The target is Cupin from Marinigracilibium pacificum.

Target sequence: MHRNDKYSEMSKGTVLILDKIVEYTSSAVNKKTIIKKNTGNITAISFDRGEELTQNSLPFDTFIQVMDGKTEVTIDKKSSKLLKGEAIIIPAHSLYTIKASDERCKIIAIIIKSGYENLSLN

Starting binder sequence: MSLKEQLRILQAQMRAHDAGFDKSKAEFDRLEKSGDKSPAVEARMTELENIIDRNMNEKTSKILEFERLYKQWKAQQ

Predicted starting complex, target first:
Amino acid sequence: MHRNDKYSEMSKGTVLILDKIVEYTSSAVNKKTIIKKNTGNITAISFDRGEELTQNSLPFDTFIQVMDGKTEVTIDKKSSKLLKGEAIIIPAHSLYTIKASDERCKIIAIIIKSGYENLSLN
Amino acid sequence: MSLKEQLRILQAQMRAHDAGFDKSKAEFDRLEKSGDKSPAVEARMTELENIIDRNMNEKTSKILEFERLYKQWKAQQ
Repeated sequence: MHRNDKYSEMSKGTVLILDKIVEYTSSAVNKKTIIKKNTGNITAISFDRGEELTQNSLPFDTFIQVMDGKTEVTIDKKSSKLLKGEAIIIPAHSLYTIKASDERCKIIAIIIKSGYENLSLN
Repeated sequence: MSLKEQLRILQAQMRAHDAGFDKSKAEFDRLEKSGDKSPAVEARMTELENIIDRNMNEKTSKILEFERLYKQWKAQQ
């Protein structure tokens, strides 16, 4: 039985080739966890051509960088086309869509969740 | 109870969620590293995934409530 990889992190201290972490699958979106903490995570995601993902950023900022191909990122109602090497910050409390319209793509997504538990209230 | 005290309670709860995550994740990592594929170990790892999922979701709810109350408290300052 194949275990869900959601909490299986990649090996620390080993060189990673970012655009080879996750593979393309026909008509699918694939995810591979790089780092998973209660305070944030880093995920590699592949999109076959025509695939998309819509999510709510909740109270978290999300950093998206394109590692292969190109993608369209829509934040609320504003769209941006991102090429390999380009990145965008999706602000907290946003509905966003990442879509591989013209060709397949691979991204790295970084979510930062920490900050409030030790905020000074004086 | 004051807003400030409510905020401090939420902070303590968020820290407790982080400690709980660290404990469950350490057990998950140890079992994964062991390479043990027995049904008992696989079942425990699945249980840990569910515990971690709940913990993360509960912390997110606490963060959302903290944001709401913090905005209210700041407006009173």

All structures and outcomes here are computed predictions, and real binding may differ.

## Candidate 1

What does mutating the binder's glutamate 32 to lysine do?

Predicted affinity holds steady, so the starting design remains the current lead. The side chain trades a hydrogen bond and packing with target Ser8 for a salt bridge to target Asp5, apparently an even exchange.

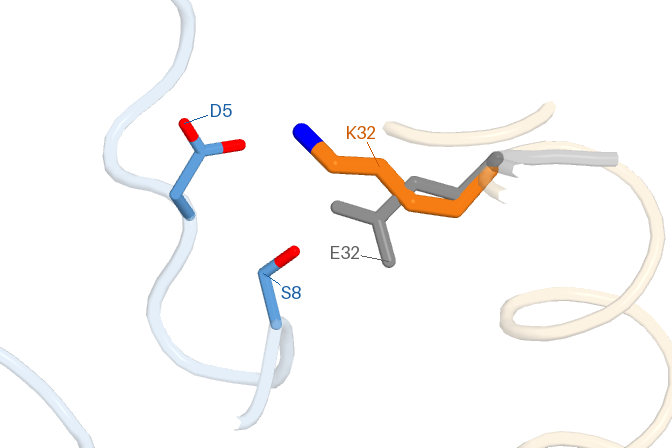
Glutamate 32 to lysine near target Asp5 and Ser8, with the old side chain gray, the new orange and target residues blue. Throughout, dashed lines are the polar contacts of just the one model drawn; the text goes by what most predictions agree on, which may be fewer bonds.

## Candidate 2

How does methionine 56 to isoleucine fare?

It is predicted to bind about as tightly. The shorter, branched side chain keeps its contact with target Tyr7 but no longer reaches target Lys36.

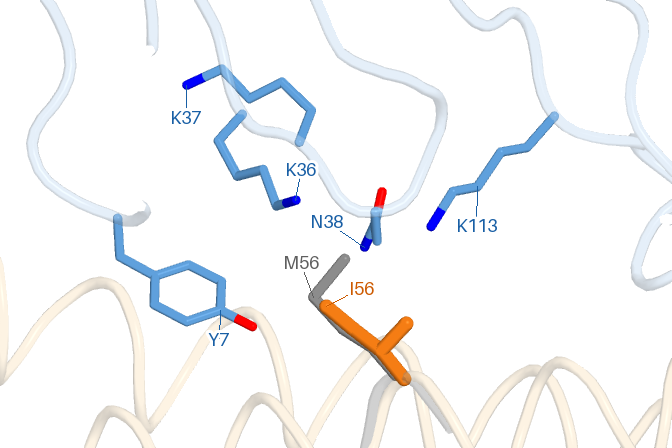
Methionine 56 to isoleucine near target Tyr7 and Lys36.

## Candidate 3

What about methionine 45 to leucine with methionine 56 to arginine?

The pair ties with the current lead. Binder Leu45 still rests against target Arg3. Binder Arg56 hydrogen-bonds to the target's Asn41 and Lys37 backbone, but repulsion from target Lys36 and Lys113 may cancel any benefit.

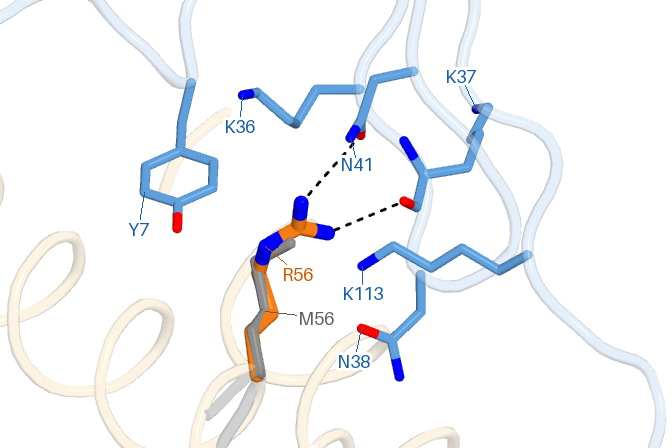
Methionine 56 to arginine near target Lys36, Asn41 and Lys113.

## Candidate 4

Do lysine 25 to arginine and threonine 46 to alanine matter?

Predicted binding hardly changes. Binder Arg25 swaps a salt bridge with target Glu9 for hydrogen bonds to the target backbone at Tyr7 and Lys36, while binder Ala46 settles against target Arg3.

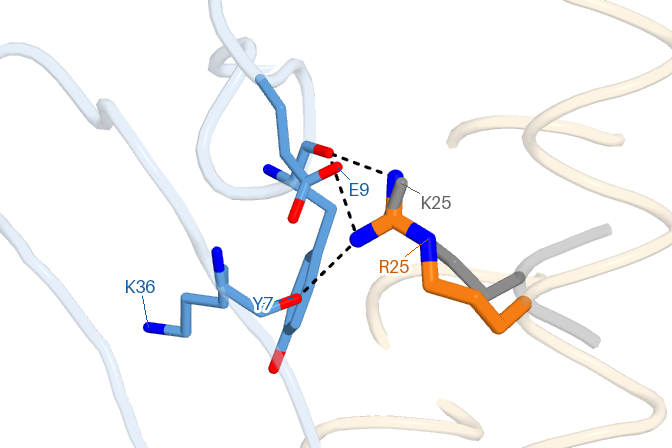
Lysine 25 to arginine near target Tyr7, Glu9 and Lys36.

## Candidate 5

What follows from glutamate 49 to isoleucine plus lysine 59 to isoleucine?

Predicted affinity falls. Uncharged isoleucines cannot keep the respective salt bridges to target Arg3 and Glu117. Losing both may be the cause, although neither mutation is tested alone.

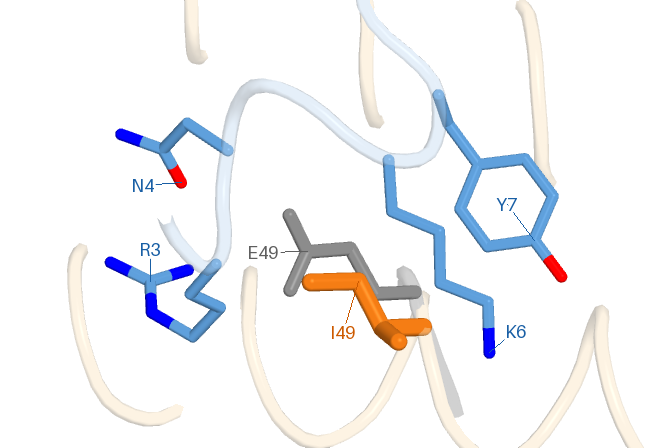
Glutamate 49 to isoleucine near target Arg3 and Tyr7.

## Candidate 6

How do glutamate 42 to asparagine and glutamate 49 to tyrosine affect binding?

They are predicted to weaken it. Both glutamates form salt bridges with target Arg3, whereas binder Asn42 only hydrogen-bonds to it and binder Tyr49 just lies against target Tyr7. The target's arginine seems to favor an acidic partner.

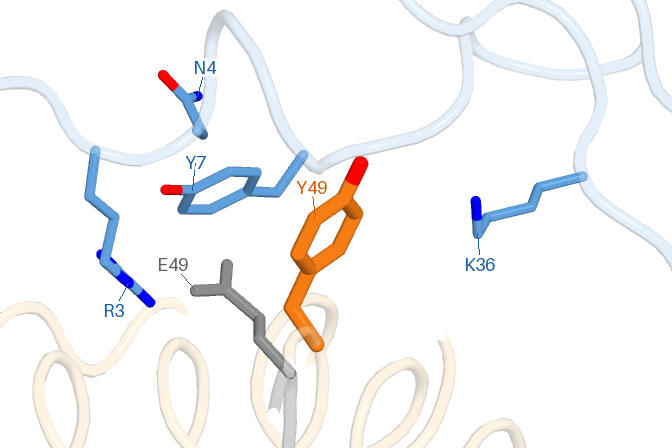
Glutamate 49 to tyrosine near target Arg3 and Tyr7.

## Candidate 7

Where do aspartate 53 to serine and phenylalanine 66 to tyrosine leave the design?

It is level with the current lead by the score. Binder Ser53 loses the salt bridge to target Lys6 and most contact with target Tyr7, and binder Tyr66 keeps target Tyr116 but loses Leu119. New hydrogen bonds to target Asn38 elsewhere may compensate.

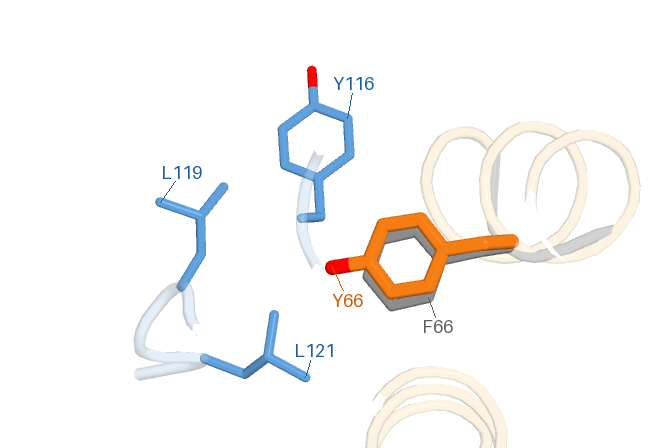
Phenylalanine 66 to tyrosine near target Tyr116 and Leu119.

## Candidate 8

What comes of lysine 4 to alanine with methionine 14 to arginine?

Predicted affinity is about the same. Binder Ala4 only grazes target Leu121. Binder Arg14 hydrogen-bonds to the target backbone and pairs with target Glu117, but binder Lys59 loses that salt bridge, so one partner replaces another.

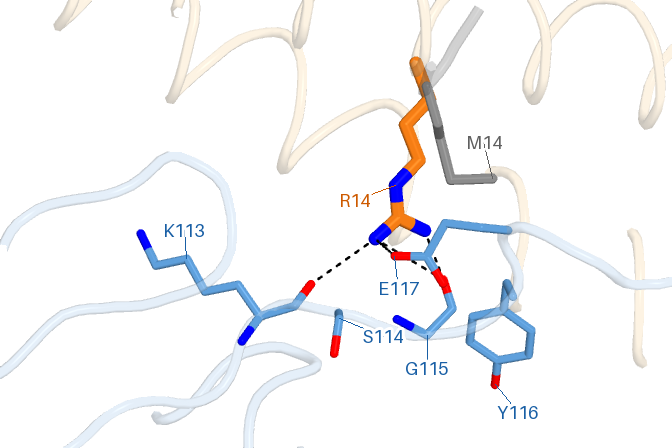
Methionine 14 to arginine near target Lys113, Gly115 and Glu117.

## Candidate 9

Does asparagine 55 to serine change anything?

It is predicted to leave binding as it is. The asparagine only brushes target Asn38 and the serine makes no lasting contact, so little is lost.

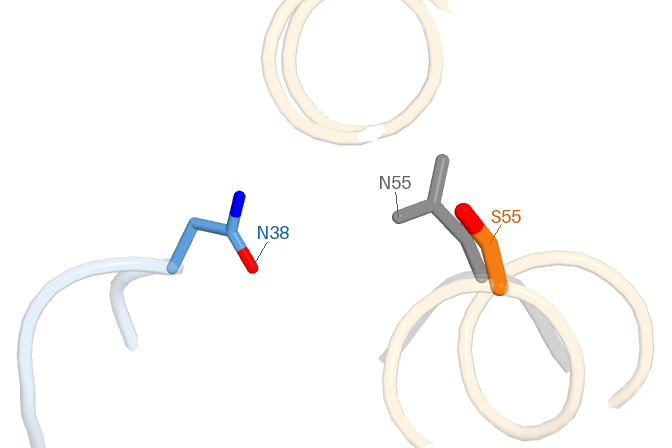
Asparagine 55 to serine near target Asn38.

## Candidate 10

What happens with arginine 15 to tyrosine and aspartate 18 to proline?

This candidate is predicted to bind far more weakly. Binder Tyr15 still contacts target Glu117, but binder Pro18 loses the hydrogen bond to target Asn38. Proline also lacks the backbone hydrogen a helix needs and may distort the first helix, though its effect is not isolated.

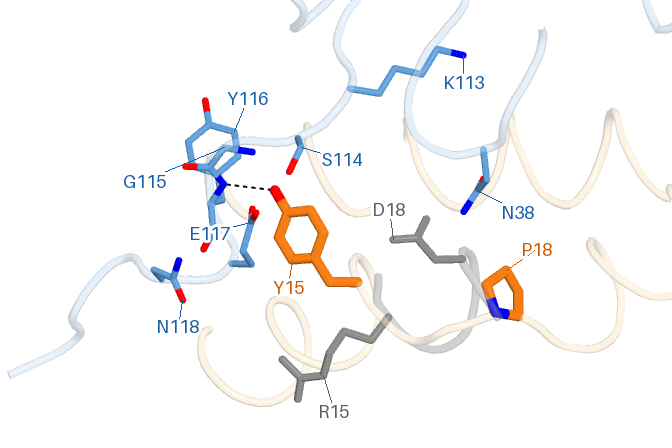
Arginine 15 to tyrosine and aspartate 18 to proline near target Asn38, Tyr116 and Glu117.

## Candidate 11

How does aspartate 53 to valine with asparagine 55 to tyrosine compare?

It is inferior by the score. Binder Val53 touches target Tyr7 but loses the hydrogen bond to it and the salt bridge to target Lys6, while binder Tyr55 hardly meets target Asn38. Candidate 7 tolerates losing those bonds, so they cannot fully explain the drop.

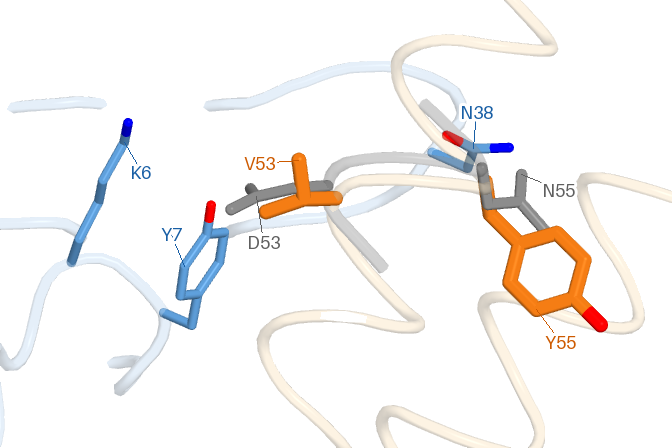
Aspartate 53 to valine and asparagine 55 to tyrosine near target Lys6, Tyr7 and Asn38.

## Candidate 12

What do glutamine 11 to isoleucine and methionine 56 to glutamate do?

Predicted affinity stays put. Binder Ile11 gives up hydrogen bonds to the target backbone at Tyr116 and Leu119, while binder Glu56 gains a salt bridge to target Lys36. The two effects may offset each other.

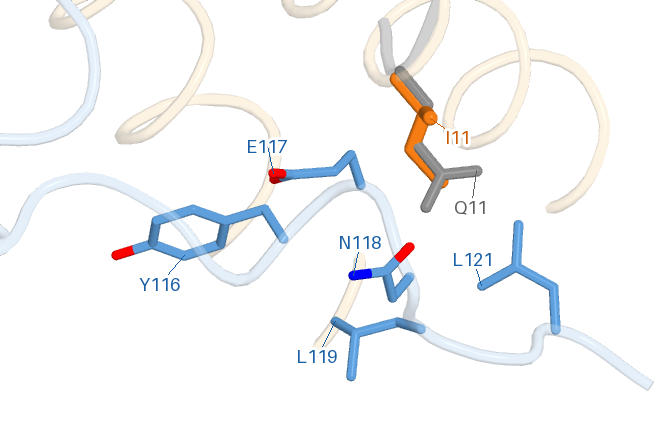
Glutamine 11 to isoleucine near target Tyr116, Glu117 and Leu119.

## Candidate 13

And glutamate 49 to tryptophan with tryptophan 73 to serine?

Binding is predicted to be similar. Binder Trp49 loses the salt bridge to target Arg3, and binder Ser73 lets go of target Leu121. The large new ring spreads across target Tyr7, Ser8, Glu9, Thr33 and Lys36, perhaps making up the difference.

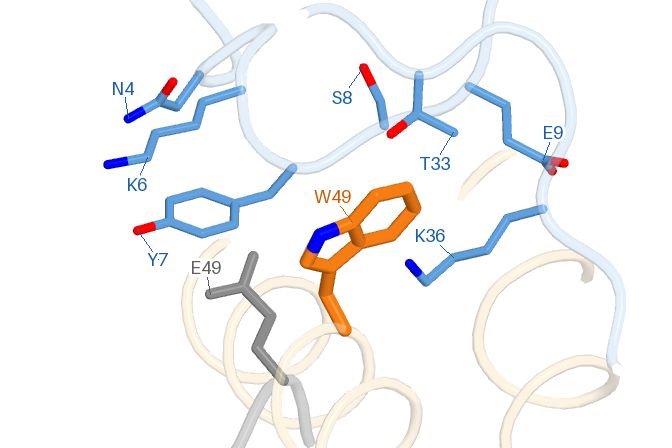
Glutamate 49 to tryptophan near target Tyr7, Thr33 and Lys36.

## Candidate 14

What if glutamine 11 to isoleucine accompanies glutamate 67 to aspartate?

The pair is predicted to diminish binding. Binder Ile11 again lacks the bonds to the target backbone, and the shorter binder Asp67 loses hydrogen bonds to target His93 and Tyr116. Together they probably loosen the hold around that tyrosine.

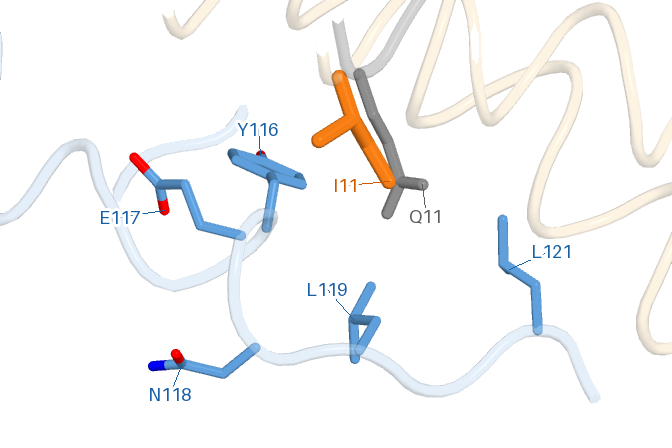
Glutamine 11 to isoleucine near target Tyr116, Glu117 and Leu121.

## Candidate 15

Does isoleucine 52 to leucine make a difference?

It is predicted to strengthen binding, and this candidate becomes the current lead. Either side chain rests on target Tyr7, but now binder Phe21 also touches that residue and the backbone of binder Asp53 hydrogen-bonds to it. Binder Asn55 gains a hydrogen bond to target Asn38. Leucine, which suits helices better, may help its neighbors settle.

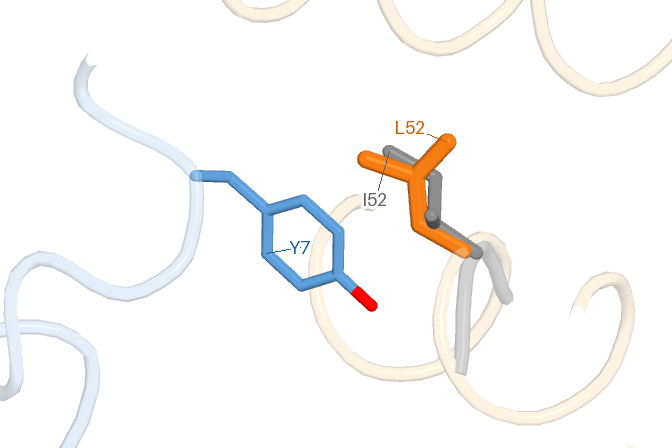
Isoleucine 52 to leucine near target Tyr7.

## Candidate 16

With binder Leu52 retained, what do asparagine 55 to histidine and leucine 64 to tyrosine do?

Predicted affinity rises, and both mutations join the current lead. Where the leucine touches only target Pro59, binder Tyr64 also covers target Leu58 and His93. Binder His55 loses a hydrogen bond to target Asn38, so broader packing is a plausible explanation, though the mutations are not tested separately.

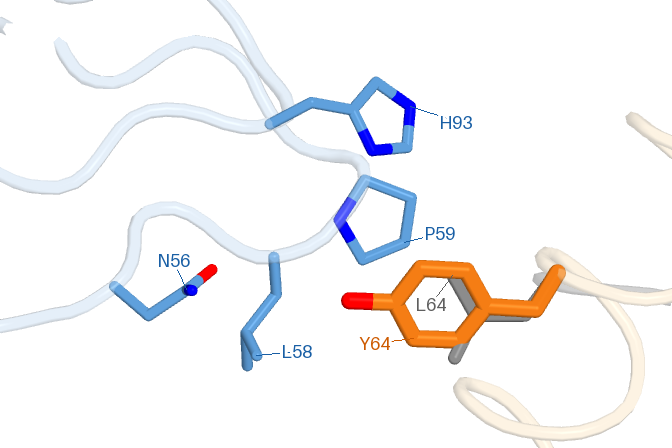
Leucine 64 to tyrosine near target Leu58, Pro59 and His93.

## Candidate 17

How does the current lead respond to methionine 56 to glutamate and isoleucine 63 to valine?

It is predicted to bind more tightly, and both are kept. Binder Glu56 replaces nonpolar contacts with salt bridges to target Lys6 and Lys36 and a hydrogen bond to target Tyr7. Binder Val63 preserves contact with target Pro59, Phe60 and Tyr116. An acid seems suited to this basic patch, but candidate 12 carries it without a gain, so any benefit may depend on the accompanying mutations.

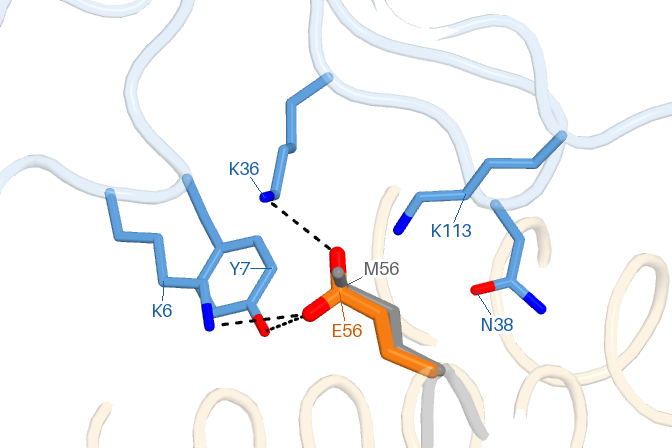
Methionine 56 to glutamate near target Lys6, Tyr7 and Lys36.

## Candidate 18

What is the effect of phenylalanine 21 to aspartate?

Predicted affinity falls sharply. The ring lies against target Tyr7, Lys36, Lys37 and Asn38, whereas aspartate scarcely reaches the last of these. It forms no salt bridge with the lysines, which suggests this position needs nonpolar bulk.

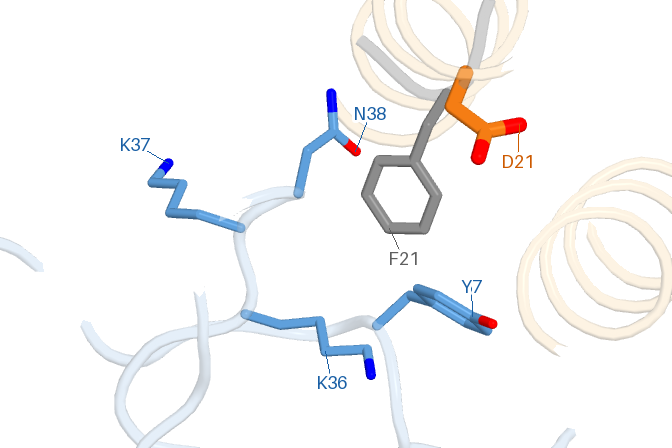
Phenylalanine 21 to aspartate near target Tyr7, Lys36, Lys37 and Asn38.

## Candidate 19

How does phenylalanine 66 to histidine fare?

Predicted binding is essentially unchanged, and the current lead stands. The smaller, more polar ring only skims target Tyr116 and Leu119, suggesting that the phenylalanine's packing there is dispensable.

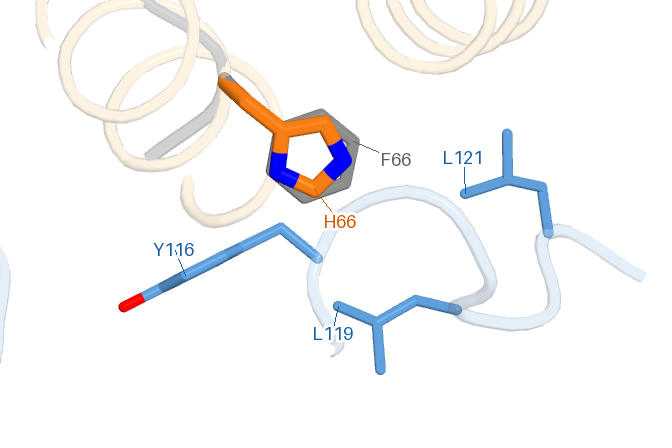
Phenylalanine 66 to histidine near target Tyr116 and Leu119.

## What the predictions favor

The best design is candidate 17, predicted to bind far more tightly than the start, with a confidently modelled interface. Its new residues are Leu52, His55, Glu56, Val63 and Tyr64.

Final binder sequence: MSLKEQLRILQAQMRAHDAGFDKSKAEFDRLEKSGDKSPAVEARMTELENILDRHENEKTSKVYEFERLYKQWKAQQ

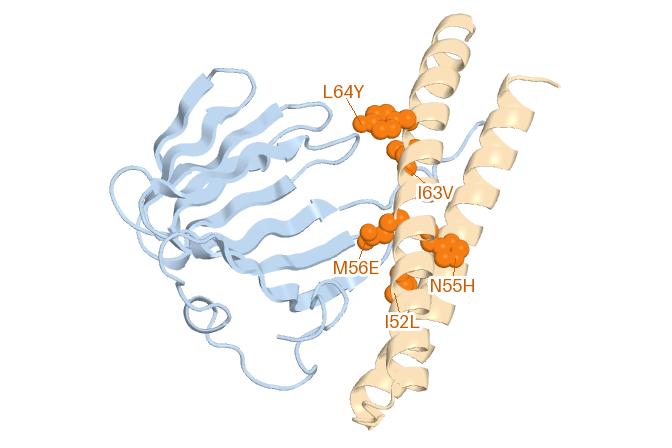
The final complex, with the target pale blue, the binder pale orange and mutated side chains as orange spheres.

The predictions favor surrounding target Tyr7 with nonpolar side chains, notably a large ring at binder position 21 and leucine at 52. Both are supported by single mutations. Paired mutations suggest acids at binder positions 42 and 49 for target Arg3, and at 53 and 56 for the patch formed by target Lys6 and Lys36. Around target Pro59, His93 and Tyr116, the favored binder has a compact nonpolar residue at 63, an aromatic at 64, and side chains long and polar enough to hydrogen-bond at 11 and 67.

Binder positions 32 and 66 appear more forgiving. The predictions argue against a small acid at 21, proline within the first helix, and removing several salt bridges or hydrogen bonds without supplying new contacts.